# Cellulose synthase: a design review of the binder interface

The target is cellulose synthase from Sphingomonas; the sequence shown may be only one domain of it.

Target sequence: MSKPMLMPWRLDASEAGLQPPVMLACHMVDEAWEVAEPVQAQAFFRAIGARIARAYPLSEAHSNDEIFAAMNAFWAESGWGRAVLRFARGGLQIEHSDLPLAPSGMDEGRWHETTVAVLSGIYDHWLGQLGGGASIRTRVIGSSERSVEFFYGA

Starting binder: SDEVEELLEEILDADDIDEFIEAVEELLEVIKDSEDKNEKKLYQNLDFLKEMYESIMEAIDESDEDNDEEKEELEEEFKENVRKHVREYRRRQ

Structure prediction before any mutation:
């Protein structure tokens, strides 16, 4: 009975998360950052965010608070954390917390940059559909462990 | 209703920003409790736009610099975006 090489990889196989969709996604993320310039990779993931927002449009709501609750219902259902959105001087401040942890084997910093870019695209699309101007984009104004602060405004 | 239609015409016609905003606010009050799907959507869009406009204008007003051109651009953009939603609402009627 032949055996493969020594078991260092078998010892790692006890970690959860080695599912084909997760492996494919992680390697696609790595490929994008490795072959594209950083700005291009960010734009790619922002476009993925817009695609997600088109697939999961916000339900019709009556007030801004109901809109923000609908966003949070999606975050909770999908495991993407939660957000506090409030109008502030110059626009809308978004504090997004409890971001998902990187999959096993994925660089934490790269995963964070990917997640932030995707979220930026989601917020751009949702808020643009509410009536925000085409010139307004979601910007990162702060970042910390498992959280990010965005600003949508001038 | 006749009140809604009058406010829509005022919004489409008003050049003065204060008159424009008053018409938008009055329209929002009239339709805030509507169960009509198209009025709910109009409310959602205009209320969000109005909050964004006020937030951005507040930041401009608090600046020490002369920002007359920036204010005029924001006012015109706000009117255009509101009017797009008003026209879309009418098309659905």
């Amino acid at each position: 009975m032949s055996k493969p090489m020594l078991m260092p990889w078998r010892l790692d196989a006890s970690e959860a998360g080695l599912q084909p969709p997760v492996m494919l996604a992680c390697h696609m993320v790595d490929e994008a950052w490795e072959v594209a310039e950083p700005v291009q990779a960010q734009a790619f993931f922002r476009a993925i965010g817009a695609r997600i927002a088109r697939a999961y449009p916000l339900s019709e709501a009556h007030s801004n608070d109901e809109i923000f609750a609908a966003m949070n219902a999606f975050w909770a259902e999908s495991g993407w954390g939660r957000a506090v959105l409030r109008f502030a001087r110059g626009g809308l401040q978004i504090e997004h917390s409890d971001l998902p942890l990187a999959p096993s084997g994925m660089d934490e910093g790269r995963w964070h940059e990917t997640t932030v870019a995707v979220l930026s695209g989601i917020y751009d699309h949702w808020l643009g559909q509410l009536g925000g101007g085409a010139s307004i984009r979601t910007r990162v104004i702060g970042s910390s462990e498992r959280s990010v602060e965005f600003f949508y405004g001038a | 209703s006749d009140e809604v239609e009058e406010l829509l015409e005022e919004i489409l016609d008003a050049d003065d920003i204060d008159e424009f905003i008053e018409a938008v606010e009055e329209l929002l009050e009239v339709i805030k409790d509507s169960e009509d799907k198209n009025e709910k959507k109009l409310y959602q869009n205009l209320d969000f736009l109005k909050e964004m406009y006020e937030s951005i204008m507040e930041a401009i007003d608090e600046s020490d610099e002369d920002n007359d051109e920036e204010k005029e651009e924001l006012e015109e953009e706000f009117k255009e975006n509101v009017r797009k939603h008003v026209r879309e609402y009418r098309r659905r009627q």

Every structure and binding effect described here is a computed estimate, and only experiments could confirm it.

## Asn64 and His62

The first design combines Asp47Glu, in helix 3 of the binder, with Leu74Tyr, in helix 4. Predicted binding is stronger than for the starting design, so both replacements enter the reference. Asp47 hydrogen-bonds to the target's Asn64. Glu47 instead bonds to the backbone of Asn64 and also rests against that residue. Leu74 has no lasting contact with the target, while Tyr74 makes a marginal one with Ile136. Glutamate's longer side chain may help it reach Asn64, but the two replacements are not tested apart.

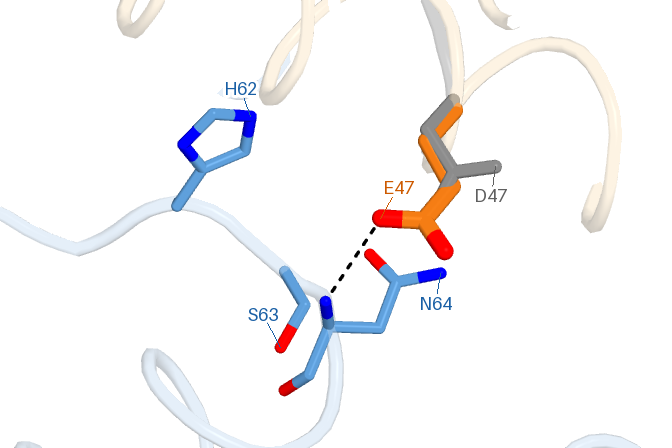
Asp47Glu near target residues His62, Ser63 and Asn64, with the old side chain gray, the new one orange and the target blue. Here and below, any dashes link polar atoms that lie close in one sampled model; only those that persist from model to model count as bonds in the text.

Next come Lys40Arg and Leu49Ala, both in helix 3. Predicted binding is weaker, and the reference stays as it was. Lys40 lies against target His62; Arg40 keeps that contact and adds a hydrogen bond to the backbone of Ala61. Leu49 lies against Gly131, where Ala49 leaves only a slight touch. Elsewhere, two binder hydrogen bonds disappear, from the backbone of Lys32 to His62 and from Gln44 to the backbone of Ala61. Phe48 and Asn81 both gain contacts with Gly131. With gains and losses on each side, the contacts do not settle the cause.

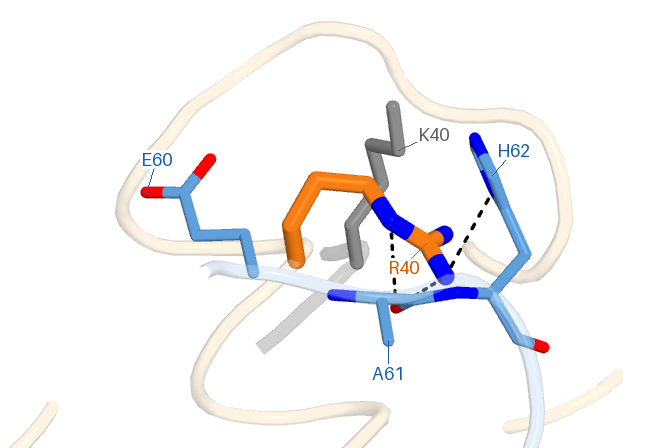
Lys40Arg beside target residues Glu60, Ala61 and His62.

## Phe87, Leu127 and Leu130

The following design carries Phe48Leu and Ala59Tyr. Predicted binding is much weaker, and neither replacement is kept. In the reference, Phe48 sits mid-helix against target residues Phe87, Leu127, Leu130 and Tyr152, while Ala59 lies against Arg89 further along. With both changed, the model no longer places the binder reliably, so new contacts cannot be read. Leucine lacks the phenylalanine ring, which may leave this greasy, partly aromatic surface less well covered, though Ala59Tyr could share the blame.

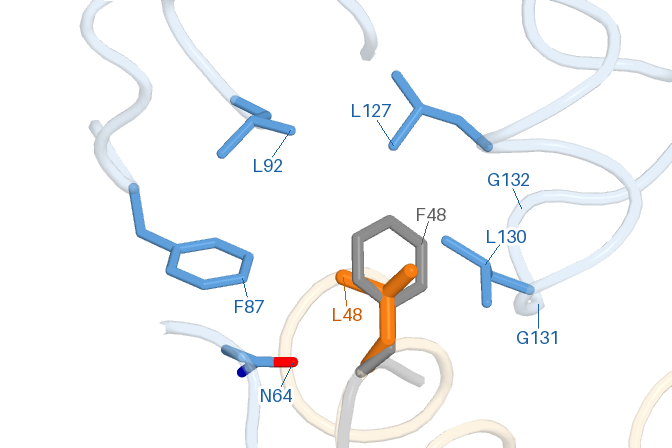
Phe48Leu with target residues Asn64, Phe87, Leu92, Leu127, Leu130, Gly131 and Gly132.

Phe48Ala and Glu58Asp are then tried together on the same reference. Predicted binding is weaker, and the reference stands. The binder settles in a different pose, in which Ala48 only grazes target Ala61 and all the contacts of Phe48 are gone. Glu58 lies against Arg89, whereas Asp58 has no lasting contact. Losing a large nonpolar side chain is a likely contributor, but the pair is not separated.

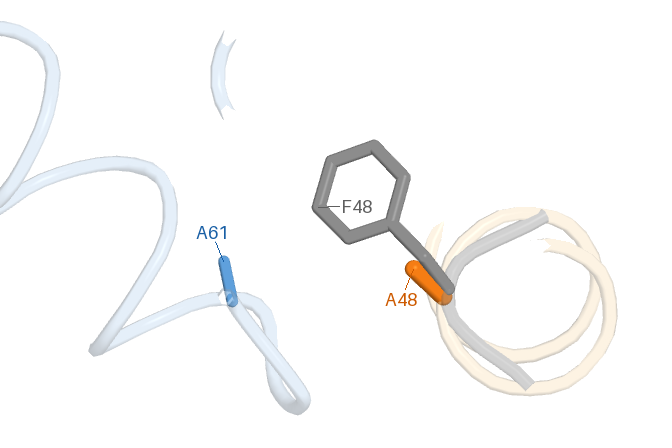
Phe48Ala near target residue Ala61, with the old binder laid onto the new pose.

## His62 and the helix 3 backbone

The next design makes three replacements: Tyr43His and Gln44Gly in helix 3, and Glu80Arg in helix 4. Predicted binding is stronger, and all three join the reference. Tyr43 rests against target His62; His43 hydrogen-bonds to that residue's backbone. Gln44 had bonded to the backbone of Ala61 and lain against Leu130, while Gly44 forms a backbone-to-backbone hydrogen bond with His62. Position 80 has no lasting contact before or after. Phe48's backbone gains a bond to Asn64, and the side chains of Asn81 and His85 gain bonds to the backbones of Gly131 and Leu130. Against that, Lys32 and Asn45 each lose a hydrogen bond, and Phe48 leaves Tyr152. Glycine, having no side chain, may let the two backbones come close, but its share of the gain is not isolated.

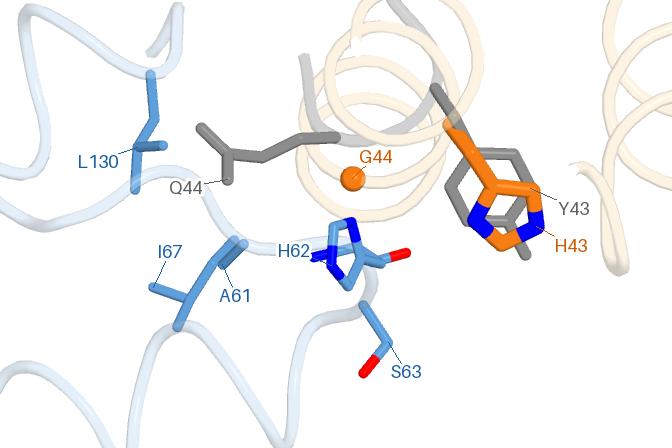
Tyr43His and Gln44Gly around target residues Ala61, His62, Ser63, Ile67 and Leu130.

Lys40Gln and Gly44Gln follow, the second restoring the starting residue. Predicted binding is weaker, and the reference is unchanged. Gln40 still rests against target His62, as Lys40 did. Gln44 regains its bond to the backbone of Ala61 and lies against Ala61, Ile67 and Leu130, but the backbone pairing with His62 is lost. So are the bonds from Phe48's backbone to Asn64 and from Asn81 to the backbone of Gly131. The extra side-chain contact at position 44 apparently does not make up for these losses, although the loss of charge at position 40 may also count.

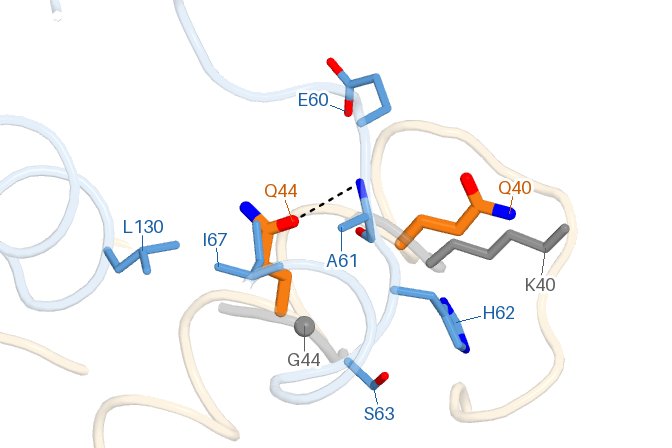
Lys40Gln and Gly44Gln near target residues Glu60, Ala61, His62, Ser63, Ile67 and Leu130.

## From Phe87 to Gly90 and Ala154

Three helix 3 replacements now come together: Phe48Leu, Ser55Ala and Ile56Pro. Predicted binding is much weaker, and none is carried forward. Phe48 lies against target residues Asn64, Phe87, Leu92, Leu127 and Leu130. Ser55 pairs backbone to backbone with Gly90 and touches Gly91, and Ile56 rests on Ala154. Once again the model finds no dependable placement, so the new contacts are unknown. Proline usually disrupts the middle of a helix and is a plausible cause, but not a proven one beside two other changes.

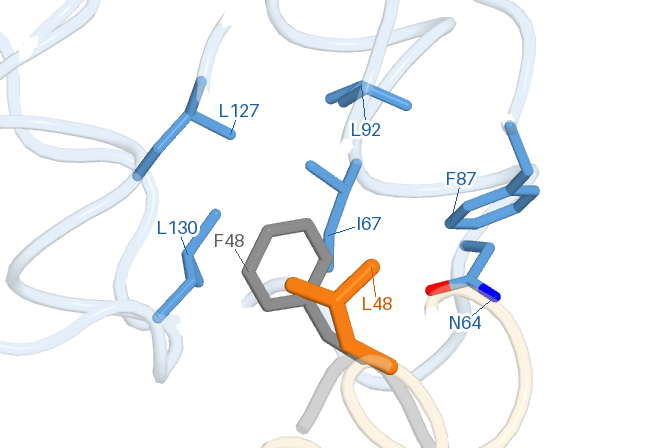
Phe48Leu with target residues Asn64, Ile67, Phe87, Leu92, Leu127 and Leu130.

## Glu66, Phe87 and Ala154

Lys40Arg and Leu49Ala return, now alongside His43 and Gly44. Predicted binding is stronger, and both replacements are kept. Arg40 still lies against target His62, and it gains a backbone hydrogen bond to His62 and a salt bridge with Glu66 that Lys40 lacked. Ala49 again makes only slight contact, here with Leu130 and Gly131. Lys32's backbone bond to His62 returns, and Phe48 reaches Phe68. The pairing of opposite charges with Glu66 probably helps; it did not form when this same pair was tried earlier, beside Tyr43 and Gln44.

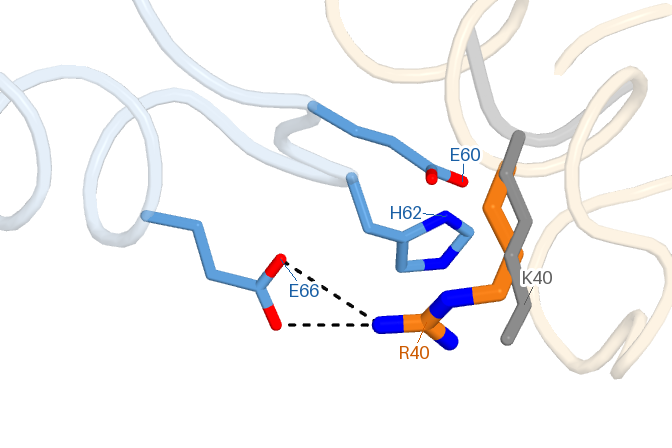
Lys40Arg beside target residues Glu60, His62 and Glu66.

Glu51Met and Ile56Thr are the next pair in helix 3. Predicted binding is much weaker, and the reference holds. Met51 stays against target Phe87, just as Glu51 did. Ile56 rests on Ala154, where Thr56 manages only a light touch there and on Gly90. Nearby, Ser55 loses Gly91, and Glu58 and Ala59 both lose Arg89. Threonine is smaller and more polar than isoleucine, which may suit nonpolar Ala154 less well, though Glu51Met cannot be cleared.

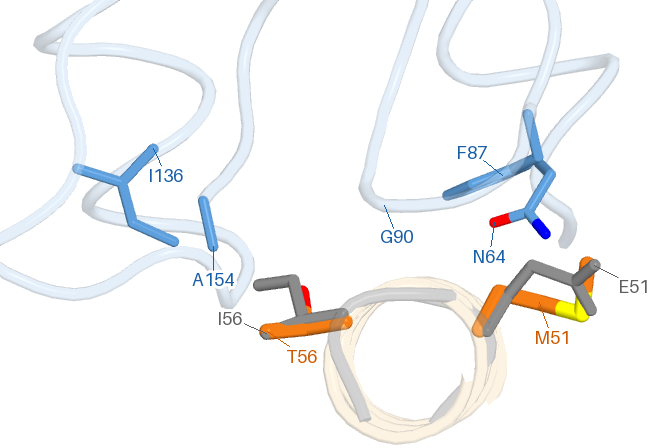
Glu51Met and Ile56Thr with target residues Asn64, Phe87, Gly90, Ile136 and Ala154.

## Asn64, Arg89 and the Gly133 loop

This design joins Glu47Ala and Glu58Ser in helix 3 with Glu77His in helix 4. Predicted binding is weaker, and all three are dropped. Glu47's bond to the backbone of target Asn64 gives way to a faint contact from Ala47. Ser58 likewise only grazes Arg89, which Glu58 had lain against. Glu77 bonds to Ser135 and to the backbone of Ala134; His77 bonds to the backbone of Gly132 instead and stays close to Gly133 and Ala134. Glu51 gains a bond to Asn64, while Phe48's backbone loses its own. Alanine has no side-chain group for hydrogen bonding, which may explain part of the drop.

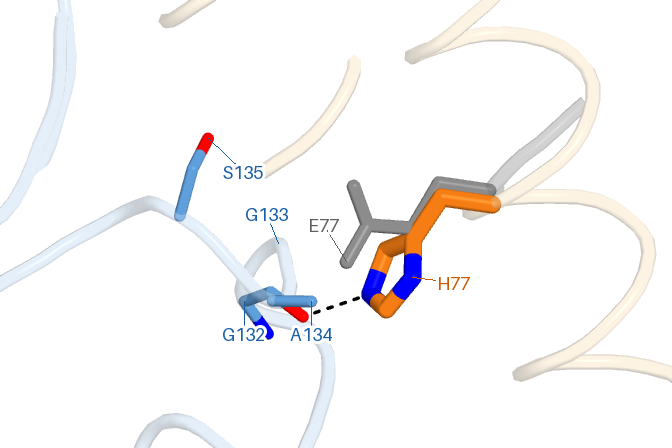
Glu77His near target residues Gly132, Gly133, Ala134 and Ser135.

## Gly131, Leu130 and Tyr152

Ala49Ile, in helix 3, is paired with Lys84Val, in helix 4. Predicted binding is about the same, and the reference is retained. Ile49 presses more firmly on target Gly131 than Ala49 does, while Val84 loses Lys84's hydrogen bond to the backbone of Gln129. Lys37 also leaves Glu60, and Phe48 trades Ile67 and Phe68 for Asn64. These gains and losses may simply offset one another.

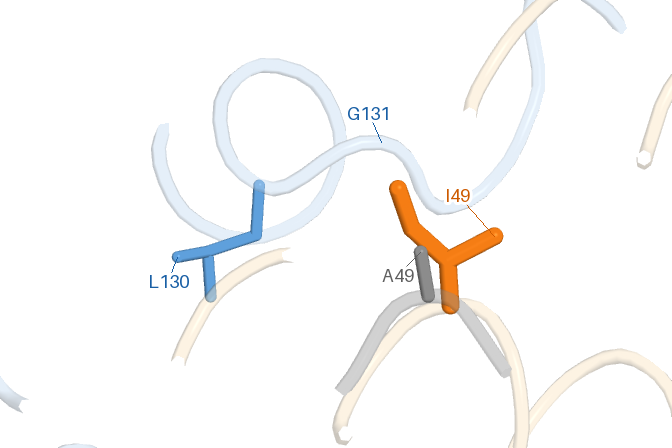
Ala49Ile beside target residues Leu130 and Gly131.

The next two replacements are His43Tyr, which restores the starting residue, and Met52Leu. Predicted binding is weaker, and neither is adopted. Tyr43 hardly meets target His62 and lacks His43's bond to its backbone. Leu52 keeps Met52's neighbors, Phe87, Gly91 and Tyr152, and adds Gly131. Meanwhile the backbone bonds of Lys32 and Gly44 to His62 disappear, along with the salt bridge from Arg40 to Glu66. The losses cluster around His62, so His43Tyr is the likelier source of the drop.

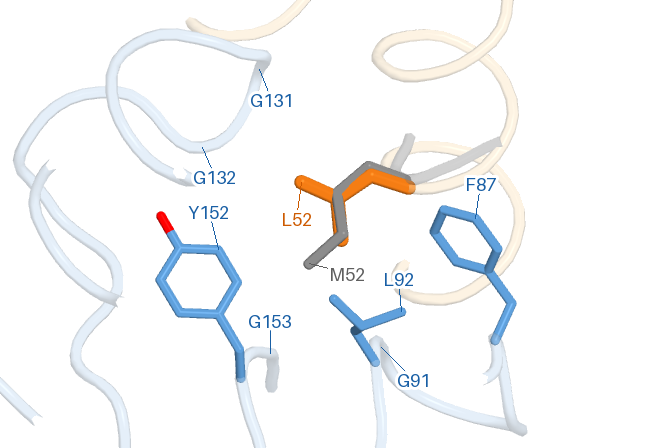
Met52Leu with target residues Phe87, Gly91, Leu92, Gly131, Gly132, Tyr152 and Gly153.

Met52Leu appears again, this time with Ala23Leu in helix 2 and Asn81Ala in helix 4. Predicted binding is stronger, and all three replacements enter the reference. Leu52 lies against target residues Phe87, Gly131 and Tyr152. Ala81 stays against Gly131 but gives up Asn81's bond to the backbone of Leu130, and Glu77 loses its bond to the backbone of Ala134. Position 23 has no lasting contact either way. The contacts listed do not explain the improvement.

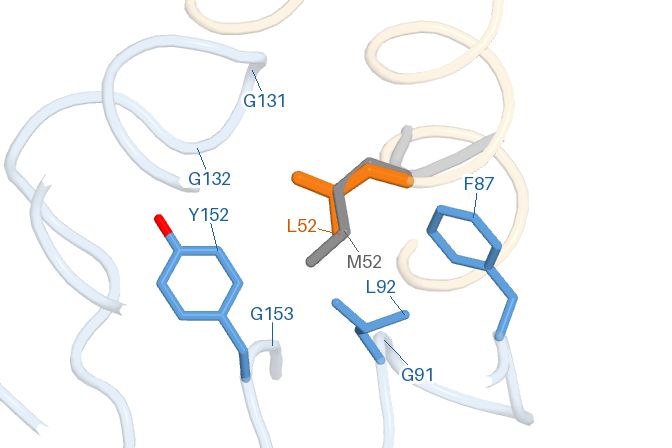
Met52Leu, in the design with Ala23Leu and Asn81Ala, beside target residues Phe87, Gly91, Leu92, Gly131, Gly132, Tyr152 and Gly153.

## Asn64 and His62 revisited

Glu47Arg and Glu51Gln are tried together in helix 3. Predicted binding is weaker, and the reference does not change. Arg47 only skims target residues Ser63 and Asn64, without Glu47's bond to the Asn64 backbone. Gln51 keeps Phe87 and gains a hydrogen bond to Asn64. Around His62, the bonds from Lys32 and His43 vanish, as does Arg40's salt bridge with Glu66, although Arg40 gains a hydrogen bond to His62. Reversing the charge at position 47 probably hurts, but Glu51Gln is not tested alone.

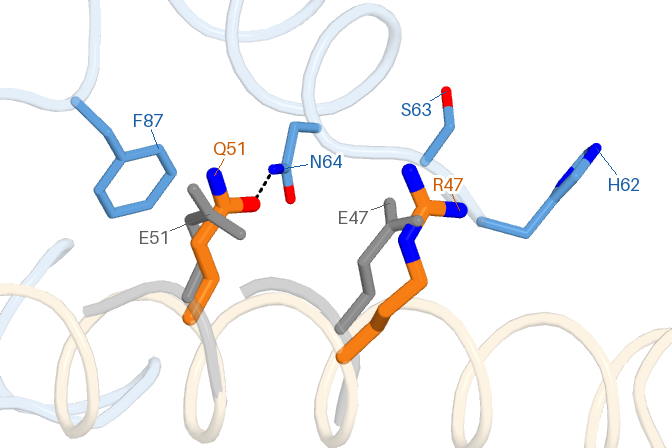
Glu47Arg and Glu51Gln near target residues His62, Ser63, Asn64 and Phe87.

Another design changes three helix 3 positions, with His43Tyr, Gly44Ala and Ala49Ser. Predicted binding is much weaker, and the reference remains in place. Tyr43 again barely reaches target His62. Ala44 lies against His62 and Ser63 but loses glycine's backbone pairing, while Ser49 gains a bond to the backbone of Leu130. Lys32 and Arg40 lose their backbone bonds to His62, and Arg40 its salt bridge with Glu66. Even alanine's small side chain may be unwelcome at position 44, though three changes share this result.

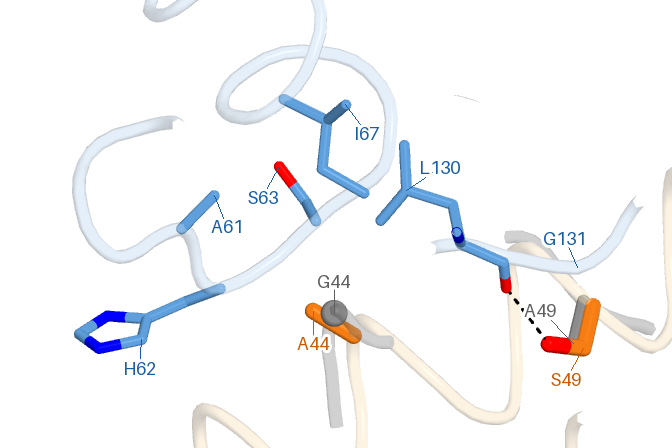
Gly44Ala and Ala49Ser with target residues Ala61, His62, Ser63, Ile67, Leu130 and Gly131.

## The complete interface

The best design overall is the one that brought in Ala23Leu, Met52Leu and Asn81Ala on top of the earlier kept replacements. Its predicted binding is far stronger than that of the starting design.

Final binder: SDEVEELLEEILDADDIDEFIELVEELLEVIKDSEDKNERKLHGNLEFAKELYESIMEAIDESDEDNDEEKEEYEEEFKRAVRKHVREYRRRQ

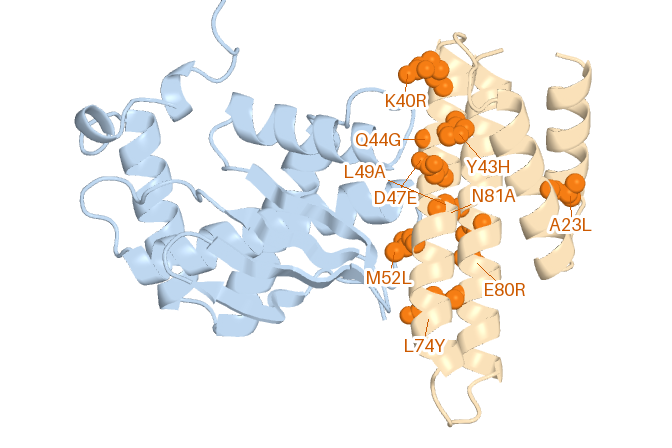
The whole final complex, with the target pale blue, the binder pale orange and the side chains that differ from the start shown as orange spheres.

## What this target wants from a binder

Helix 3 carries most of the modelled interface, with helix 4 supporting it. At its center, the predictions favor phenylalanine at position 48, against the target's Phe87, Leu127 and Leu130. Leucine and alanine there appear only in weaker designs, always with other changes.

Around target His62, the predictions favor histidine at 43 and glycine at 44, which both hydrogen-bond to its backbone. Tyrosine at 43, and glutamine or alanine at 44, accompany losses. Arginine at 40 looks useful in that setting, where it can pair with Glu66, but not beside Tyr43 and Gln44.

At position 47, glutamate suits Asn64 better than the alanine or arginine designs suggest those residues do. Near Arg89, keeping acidic Glu58 and Glu62 is sensible: shortening or removing the acid at 58 coincides with weaker predictions, while 62 is untested. Position 56 seems to want a nonpolar, helix-friendly residue such as isoleucine rather than threonine or proline.

Other positions are less clear. Leucine at 52 appears in both a weaker and a stronger design, so its value depends on its company or is small. Alanine at 49 is acceptable in the final setting, and isoleucine may be too. The result at 81 warns against counting hydrogen bonds alone: one is lost there in a design predicted to bind more strongly. Above all, the predictions favor protecting the contacts around His62 and the phenylalanine at 48, and testing paired changes separately before trusting either one.